Client: The target is the PRC-barrel domain-containing protein from Candidatus Magasanikbacteria.

Target sequence: MRPLAVHELHNRTVITQAGSKLGSLKDVVIDVDSGRVLQYCVKQGLLPGQELLIGADAVIEISDDAIVVKDAIVPVATTAAIA

Starting minibinder: HLSRKEVERLSARAHKRILKLLRKYGETFPLIAGDADVEARTITIEAQAKDVRGIEKKMDRLKRDVEEVIKNMRFRVEGAIPLGNIVVITIILL

In silico complex, binder last:
């Protein structure tokens, strides 16, 4: 068990297993009945209009430096630009 | 005719309400990207499911929920399409 205050996650870098930076953590959505984390809200850029919502099951590890998510998670905005 | 500042305010309000709705979809769509583009007067939602099974039903449900959230906010859904396991919803300022 590794307790962490949600405030300590604010602005933590979110990366994929392969090392691609998705953005910085801005918020956490919890289920108030169970206390479980449901989603991580990630800001991709400086503008408030670019956000990712990452389901809790996609998070592999929360380290001191980063929140690491599965490689299968591809930012939809980045995918559109690549295509 | 709306000023840039008014467009920014309307877009921010709609995007915030849409993002709040989308927080209920974390299981259905493990990855959701929202992009509010003030210049284009659009909000784009790209919601990625785990696989293609039932993607049209997931899209229809999400589309209806988005339409309900924005119905009094001077926006409408311009389109909703599935691209494999990804649902793309485009929303425009009226």
């Amino acid at each position: 068990m590794r307790p962490l205050a949600v405030h300590e996650l604010h602005n933590r870098t979110v990366i994929t297993q392969a090392g691609s930076k998705l953005g910085s953590l801005k918020d956490v959505v919890i289920d108030v009945d169970s206390g479980r984390v449901l989603q991580y809200c990630v800001k991709q850029g400086l503008l408030p209009g670019q956000e990712l919502l990452i389901g809790a099951d996609a998070v592999i590890e929360i380290s001191d430096d980063a929140i690491v998510v599965k490689d299968a998670i591809v930012p939809v905005a980045t995918t559109a630009a690549i295509a | 005719h709306l000023s840039r500042k008014e467009v920014e305010r309307l877009s921010a309000r709609a995007h915030k309400r849409i993002l709040k709705l989308l927080r209920k979809y974390g299981e259905t769509f493990p990855l959701i990207a929202g992009d509010a583009d003030v210049e284009a007067r659009t909000i784009t939602i790209e919601a990625q499911a785990k696989d293609v099974r039932g993607i049209e039903k997931k899209m229809d449900r999400l589309k209806r929920d988005v339409e309900e959230v924005i119905k009094n906010m001077r926006f409408r859904v311009e389109g909703a399409i599935p691209l494999g396991n990804i649902v793309v919803i485009t929303i425009i300022l009226l």

Consultant: All structures and binding changes here are predictions, not measurements.

Client: Evaluate D35->R against the starting design. Binder D35, on the first strand, only grazes target G49 and Q50.

Consultant: It probably matches the starting design, which remains the running best. Arginine grazes the same residues plus target T78, so charge seems to matter little at this loose contact.

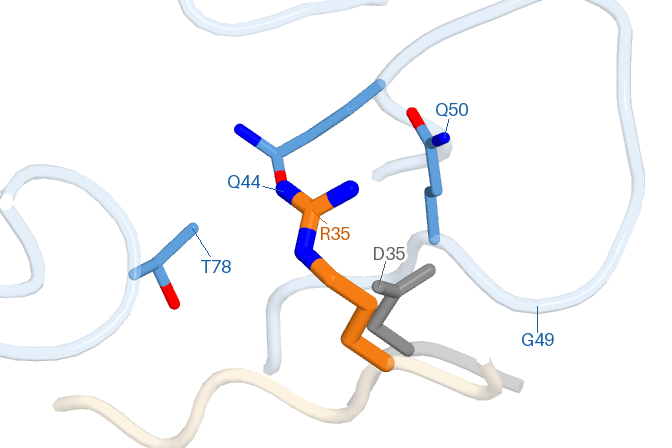
D35->R near target Q44, G49, Q50 and T78, with the old side chain gray, the new one orange and target residues blue. Each close-up shows one of several predicted models, with close polar atoms joined by dashes; the description keeps to bonds found in a majority of the models.

Client: Should I expect G34->L to change binding? Binder G34, on that strand, makes a backbone hydrogen bond with target E51.

Consultant: Yes, for the better, by prediction, so it carries forward. The backbone bond stays, and binder H15 gains a hydrogen bond to target E51, though binder L19 and E46 lose contacts. Leucine adds no contact itself; it may steady the strand, being less flexible than glycine.

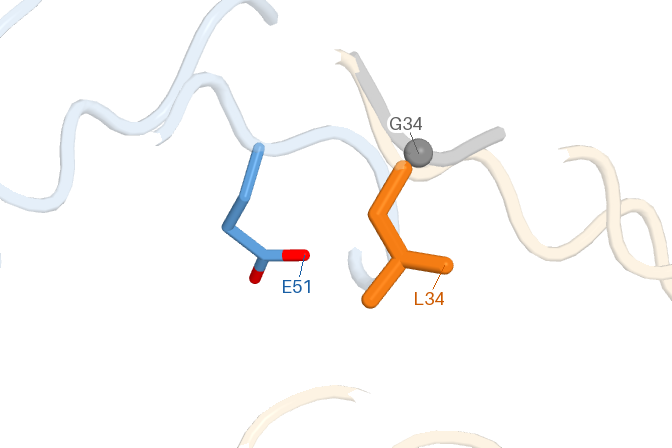
G34->L beside target E51.

Client: How does G26->P with E46->N stack up? Binder G26, in a loop, brushes target Q39; binder E46, on the second strand, now has no steady contact.

Consultant: Ahead of the running best in the predictions, so both are kept. The binder shifts, with P26 resting against target L38 and Q39, and N46 against target P75. Proline may stiffen the loop while adding contact surface, but neither mutation is tested alone.

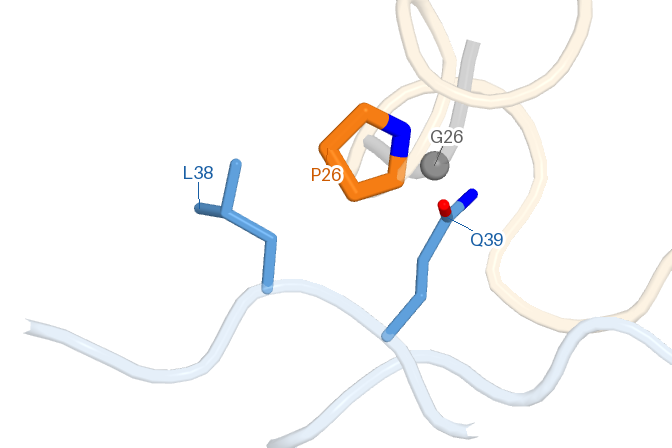
G26->P beside target L38 and Q39.

Client: Evaluate L31->A with L83->E. Binder L31, on the first strand, skims target L53, I54 and A72 through P75; binder L83, on the third, touches target I82.

Consultant: The pair probably outperforms the running best, and replaces it. A31 nestles against target I73 and P75, while E83 has no steady contact. Binder N46 gains a hydrogen bond to the backbone of target A77, and binder Q48 to those of A72 and V74. The smaller alanine may let this stretch settle closer, though the credit cannot be divided.

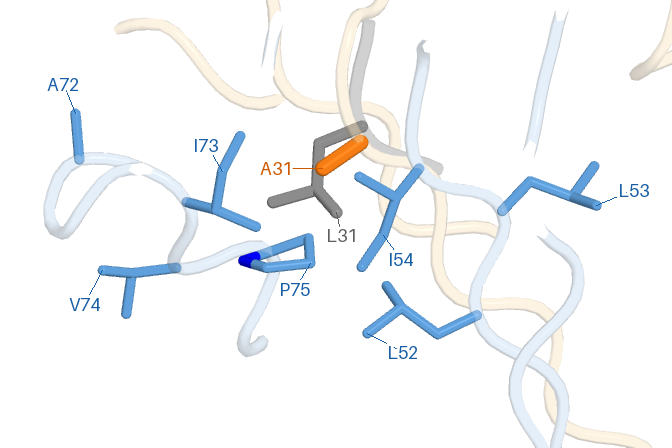
L31->A among target L52 to I54 and A72 to P75.

Client: Would H15->Y with P30->I change binding? Binder H15, on the first helix, touches target G49 and hydrogen-bonds to E51; binder P30 pairs backbones with target G55.

Consultant: They should leave it intact, and neither is adopted here. Y15 adds hydrogen bonds to the backbone of target Q50 and E51, and I30 reaches target I73. Binder N46 loses its bond to target A77, perhaps offsetting the gains.

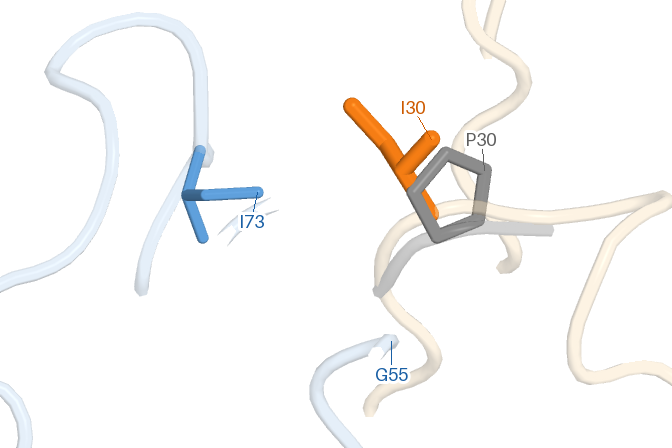
P30->I beside target G55 and I73.

Client: How does H15->Y with L19->F compare? Binder H15 contacts target G49 and E51, and its helix neighbor L19 lies against target L53.

Consultant: Roughly level, as modelled, so the running best stays. Y15 makes the same added bonds, and F19 spreads over target C41, E51 and L53. Binder L22 loses target L53, so the larger ring may simply redistribute contact.

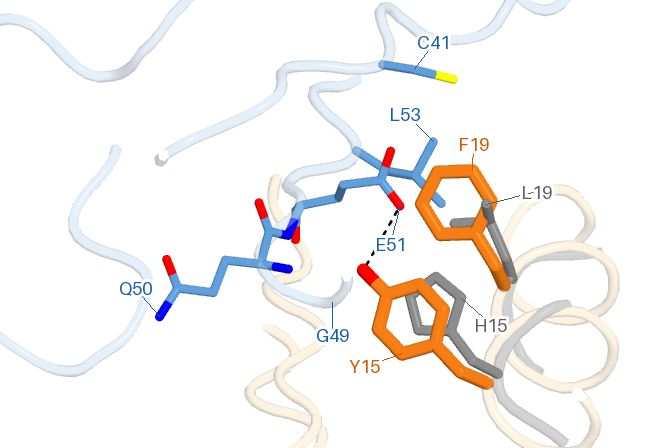
H15->Y and L19->F near target C41, G49, Q50, E51 and L53.

Client: Evaluate K24->N. Binder K24, on the first helix, has no steady target contact.

Consultant: It probably matches the running best and is set aside. Asparagine makes no steady contact either, which suggests this position lies outside the interface.

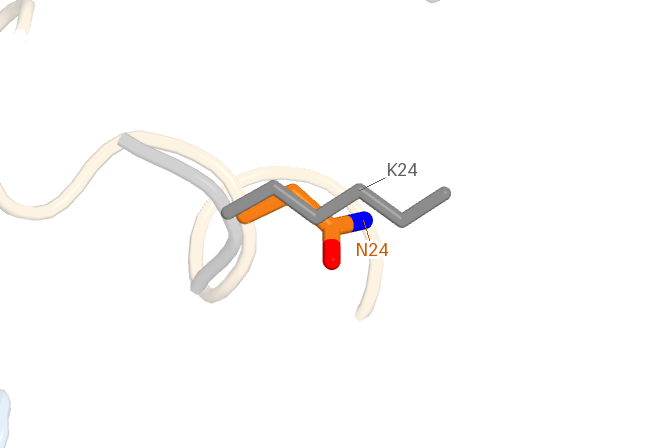
K24->N, with no target residue near enough to draw.

Client: Should I expect H15->Y, L19->F and D35->R together to change binding? The binder's current residues meet target G49 and E51, L53, and, faintly, G49 and Q50, respectively.

Consultant: Expect it intact, with the running best unchanged. The aromatic rings repeat their contacts and R35 leans on target Q50, but binder L22 and N46 again lose their links to target L53 and A77. It looks like another even trade.

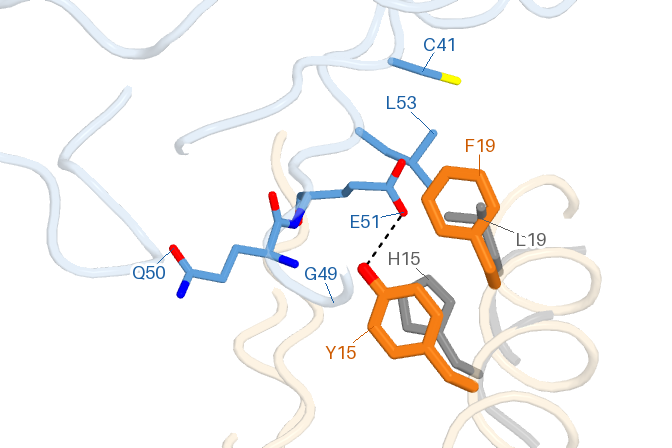
H15->Y and L19->F near target C41, G49, Q50, E51 and L53.

Client: How does just H15->Y with D35->R stack up? Binder H15 and D35 both lie by target G49, and H15 bonds to target E51.

Consultant: Roughly level in the predictions, so neither is kept. Y15 forms its extra bonds, while R35 only brushes target G49, Q50 and A81. Omitting the phenylalanine reveals no hidden benefit.

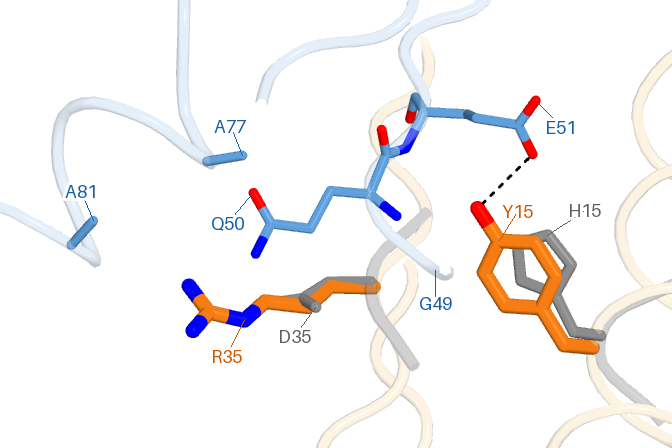
H15->Y and D35->R near target G49, Q50, E51, A77 and A81.

Client: Evaluate L19->F with F29->Y. Binder L19 touches target L53; binder F29, in a loop, has no steady contact.

Consultant: This candidate probably matches the running best, which stands. F19 again covers target C41, E51 and L53, and Y29 stays unengaged. Binder L22 loses target L53, and binder H15 its bond to target E51, possibly cancelling the ring's contribution.

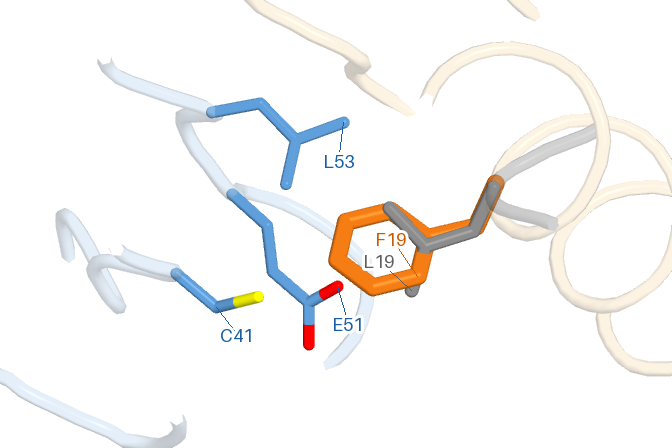
L19->F beside target C41, E51 and L53.

Client: Would D35->P with A36->I alter binding? Binder D35 grazes target G49 and Q50, and binder A36 pairs backbones with that G49.

Consultant: Predicted binding stays intact, and the pair is set aside. P35 makes only faint contact and I36 rests on target P48 and G49, but binder positions 34 and 36 lose their backbone bonds. Proline suits a regular strand poorly, and new nonpolar contact may compensate.

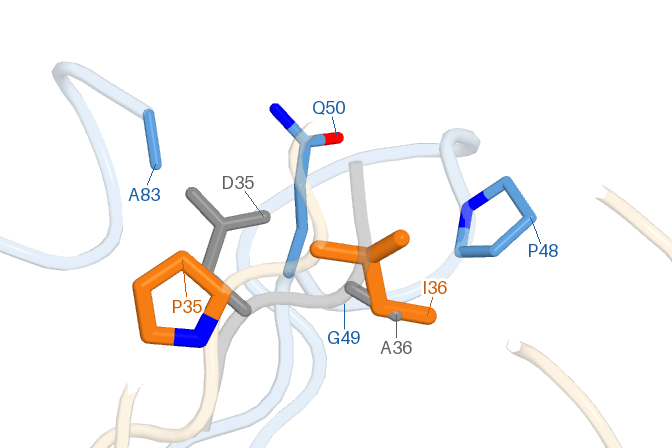
D35->P and A36->I near target P48, G49, Q50 and A83.

Client: How does Q48->M with I86->V compare? Binder Q48, on the second strand, bonds to the backbone of target A72 and V74 and touches I73 through P75; binder I86, on the fourth, touches target P75.

Consultant: Roughly level, as computed, so the running best holds. Methionine gives up those bonds but still lies against target I73 and P75, while V86 just reaches target V76. The glutamine's bonds appear dispensable.

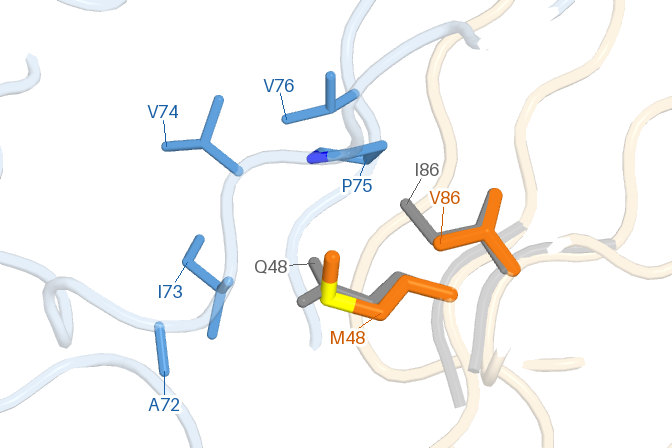
Q48->M and I86->V near target A72 to V76.

Client: Evaluate P30->I, D35->R and I81->R together. Binder P30 pairs with target G55, binder D35 grazes target G49 and Q50, and binder I81, on the third strand, has no steady contact.

Consultant: They probably outperform the running best, and all carry forward. I30 keeps the backbone bond and adds nonpolar contact with target A58 and I73. R35 touches the target only lightly, and R81 has no steady contact. Binder K50 gains a salt bridge with target D57, and binder H15 a bond to the backbone of target G49. These gains may explain it, but P30->I and D35->R each appeared in level candidates, and I81->R is never isolated.

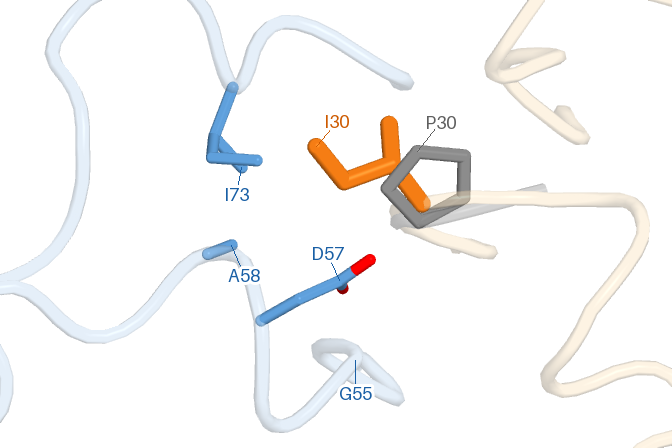
P30->I near target G55, D57, A58 and I73.

Client: Should I expect H15->Y alone to change binding now? Binder H15 hydrogen-bonds to target E51 and the backbone of G49.

Consultant: It should leave binding intact, so histidine stays. Tyrosine keeps the bond to target E51 and swaps the G49 backbone bond for those of Q50 and E51. Either polar ring seems adequate.

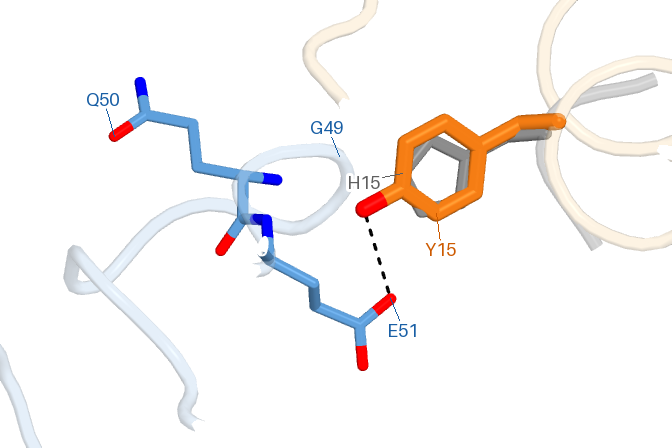
H15->Y beside target G49, Q50 and E51.

Client: How do R23->I, L34->E and A36->R together stack up? Binder R23, on the first helix, touches target V29; binder L34 and A36 pair backbones with target E51 and G49.

Consultant: Behind the running best in the predictions, so they are dropped. I23 adds target L53 and the strand's bonds survive, but binder H15 loses target G49, and binder L22 its bond to target Q39. E34 may be repelled by target E51, though no mutation is isolated.

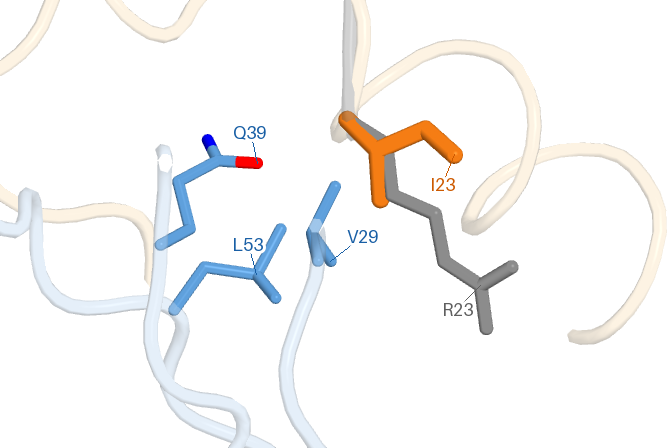
R23->I near target V29, Q39 and L53.

Client: Evaluate L34->F with E83->R. Binder L34 pairs with target E51; binder E83 has no steady contact.

Consultant: The pair probably underperforms the running best and is dropped. F34 keeps the backbone bond and presses on target G49, while R83 grazes target T78. Binder H15 loses target G49, and binder I30 loses target A58. The ring may crowd H15 out, though arginine could share the blame.

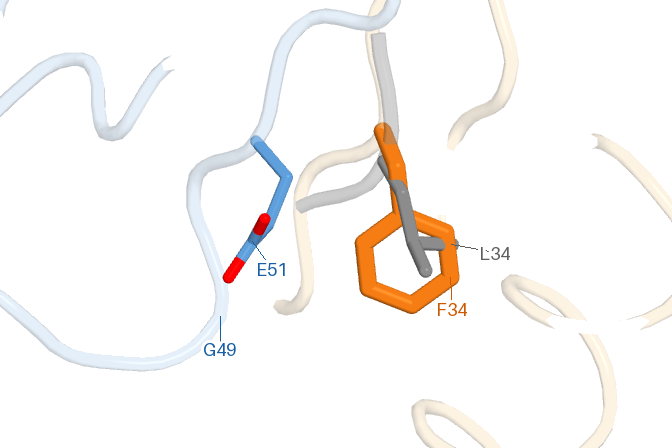
L34->F beside target G49 and E51.

Client: Which design is best overall, and what does this target want?

Consultant: The best carries G26->P, P30->I, L31->A, G34->L, D35->R, E46->N, I81->R and L83->E. It is predicted to bind far better than the start, with a confidently modelled interface.

Final sequence: HLSRKEVERLSARAHKRILKLLRKYPETFIAIALRADVEARTITINAQAKDVRGIEKKMDRLKRDVEEVIKNMRFRVEGARPEGNIVVITIILL

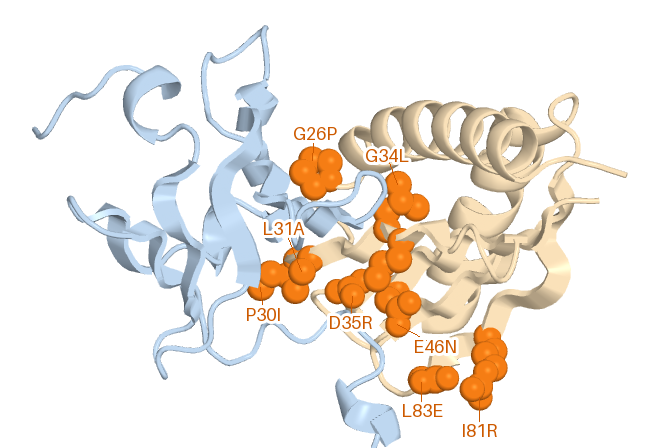
The final complex, with the target pale blue, the binder pale orange and side chains that differ from the start as orange spheres.

The predictions favor a binder strand whose positions 30, 32, 34 and 36 pair backbones with target G55, L53, E51 and G49. Leucine rather than glycine at binder 34 is the only gain traced to a single mutation. From combined changes, they also favor isoleucine at binder 30 and a small alanine at 31 against target I73, and proline at 26 against target L38 and Q39.

Around that strand, the favored binder has a hydrogen-bonding ring at 15 facing target G49 and E51, a nonpolar side chain at 19 over target L53, and a lysine at 50 opposite target D57. Binder N46 and Q48 meet the target's A72 to V76 stretch, where methionine also serves at 48.

Larger rings at binder 15 and 19 bring no predicted gain, and position 35 is tolerant. The predictions caution against glutamate or phenylalanine at binder 34, and against changes that pull binder H15 off target G49, although that evidence comes only from combined mutations.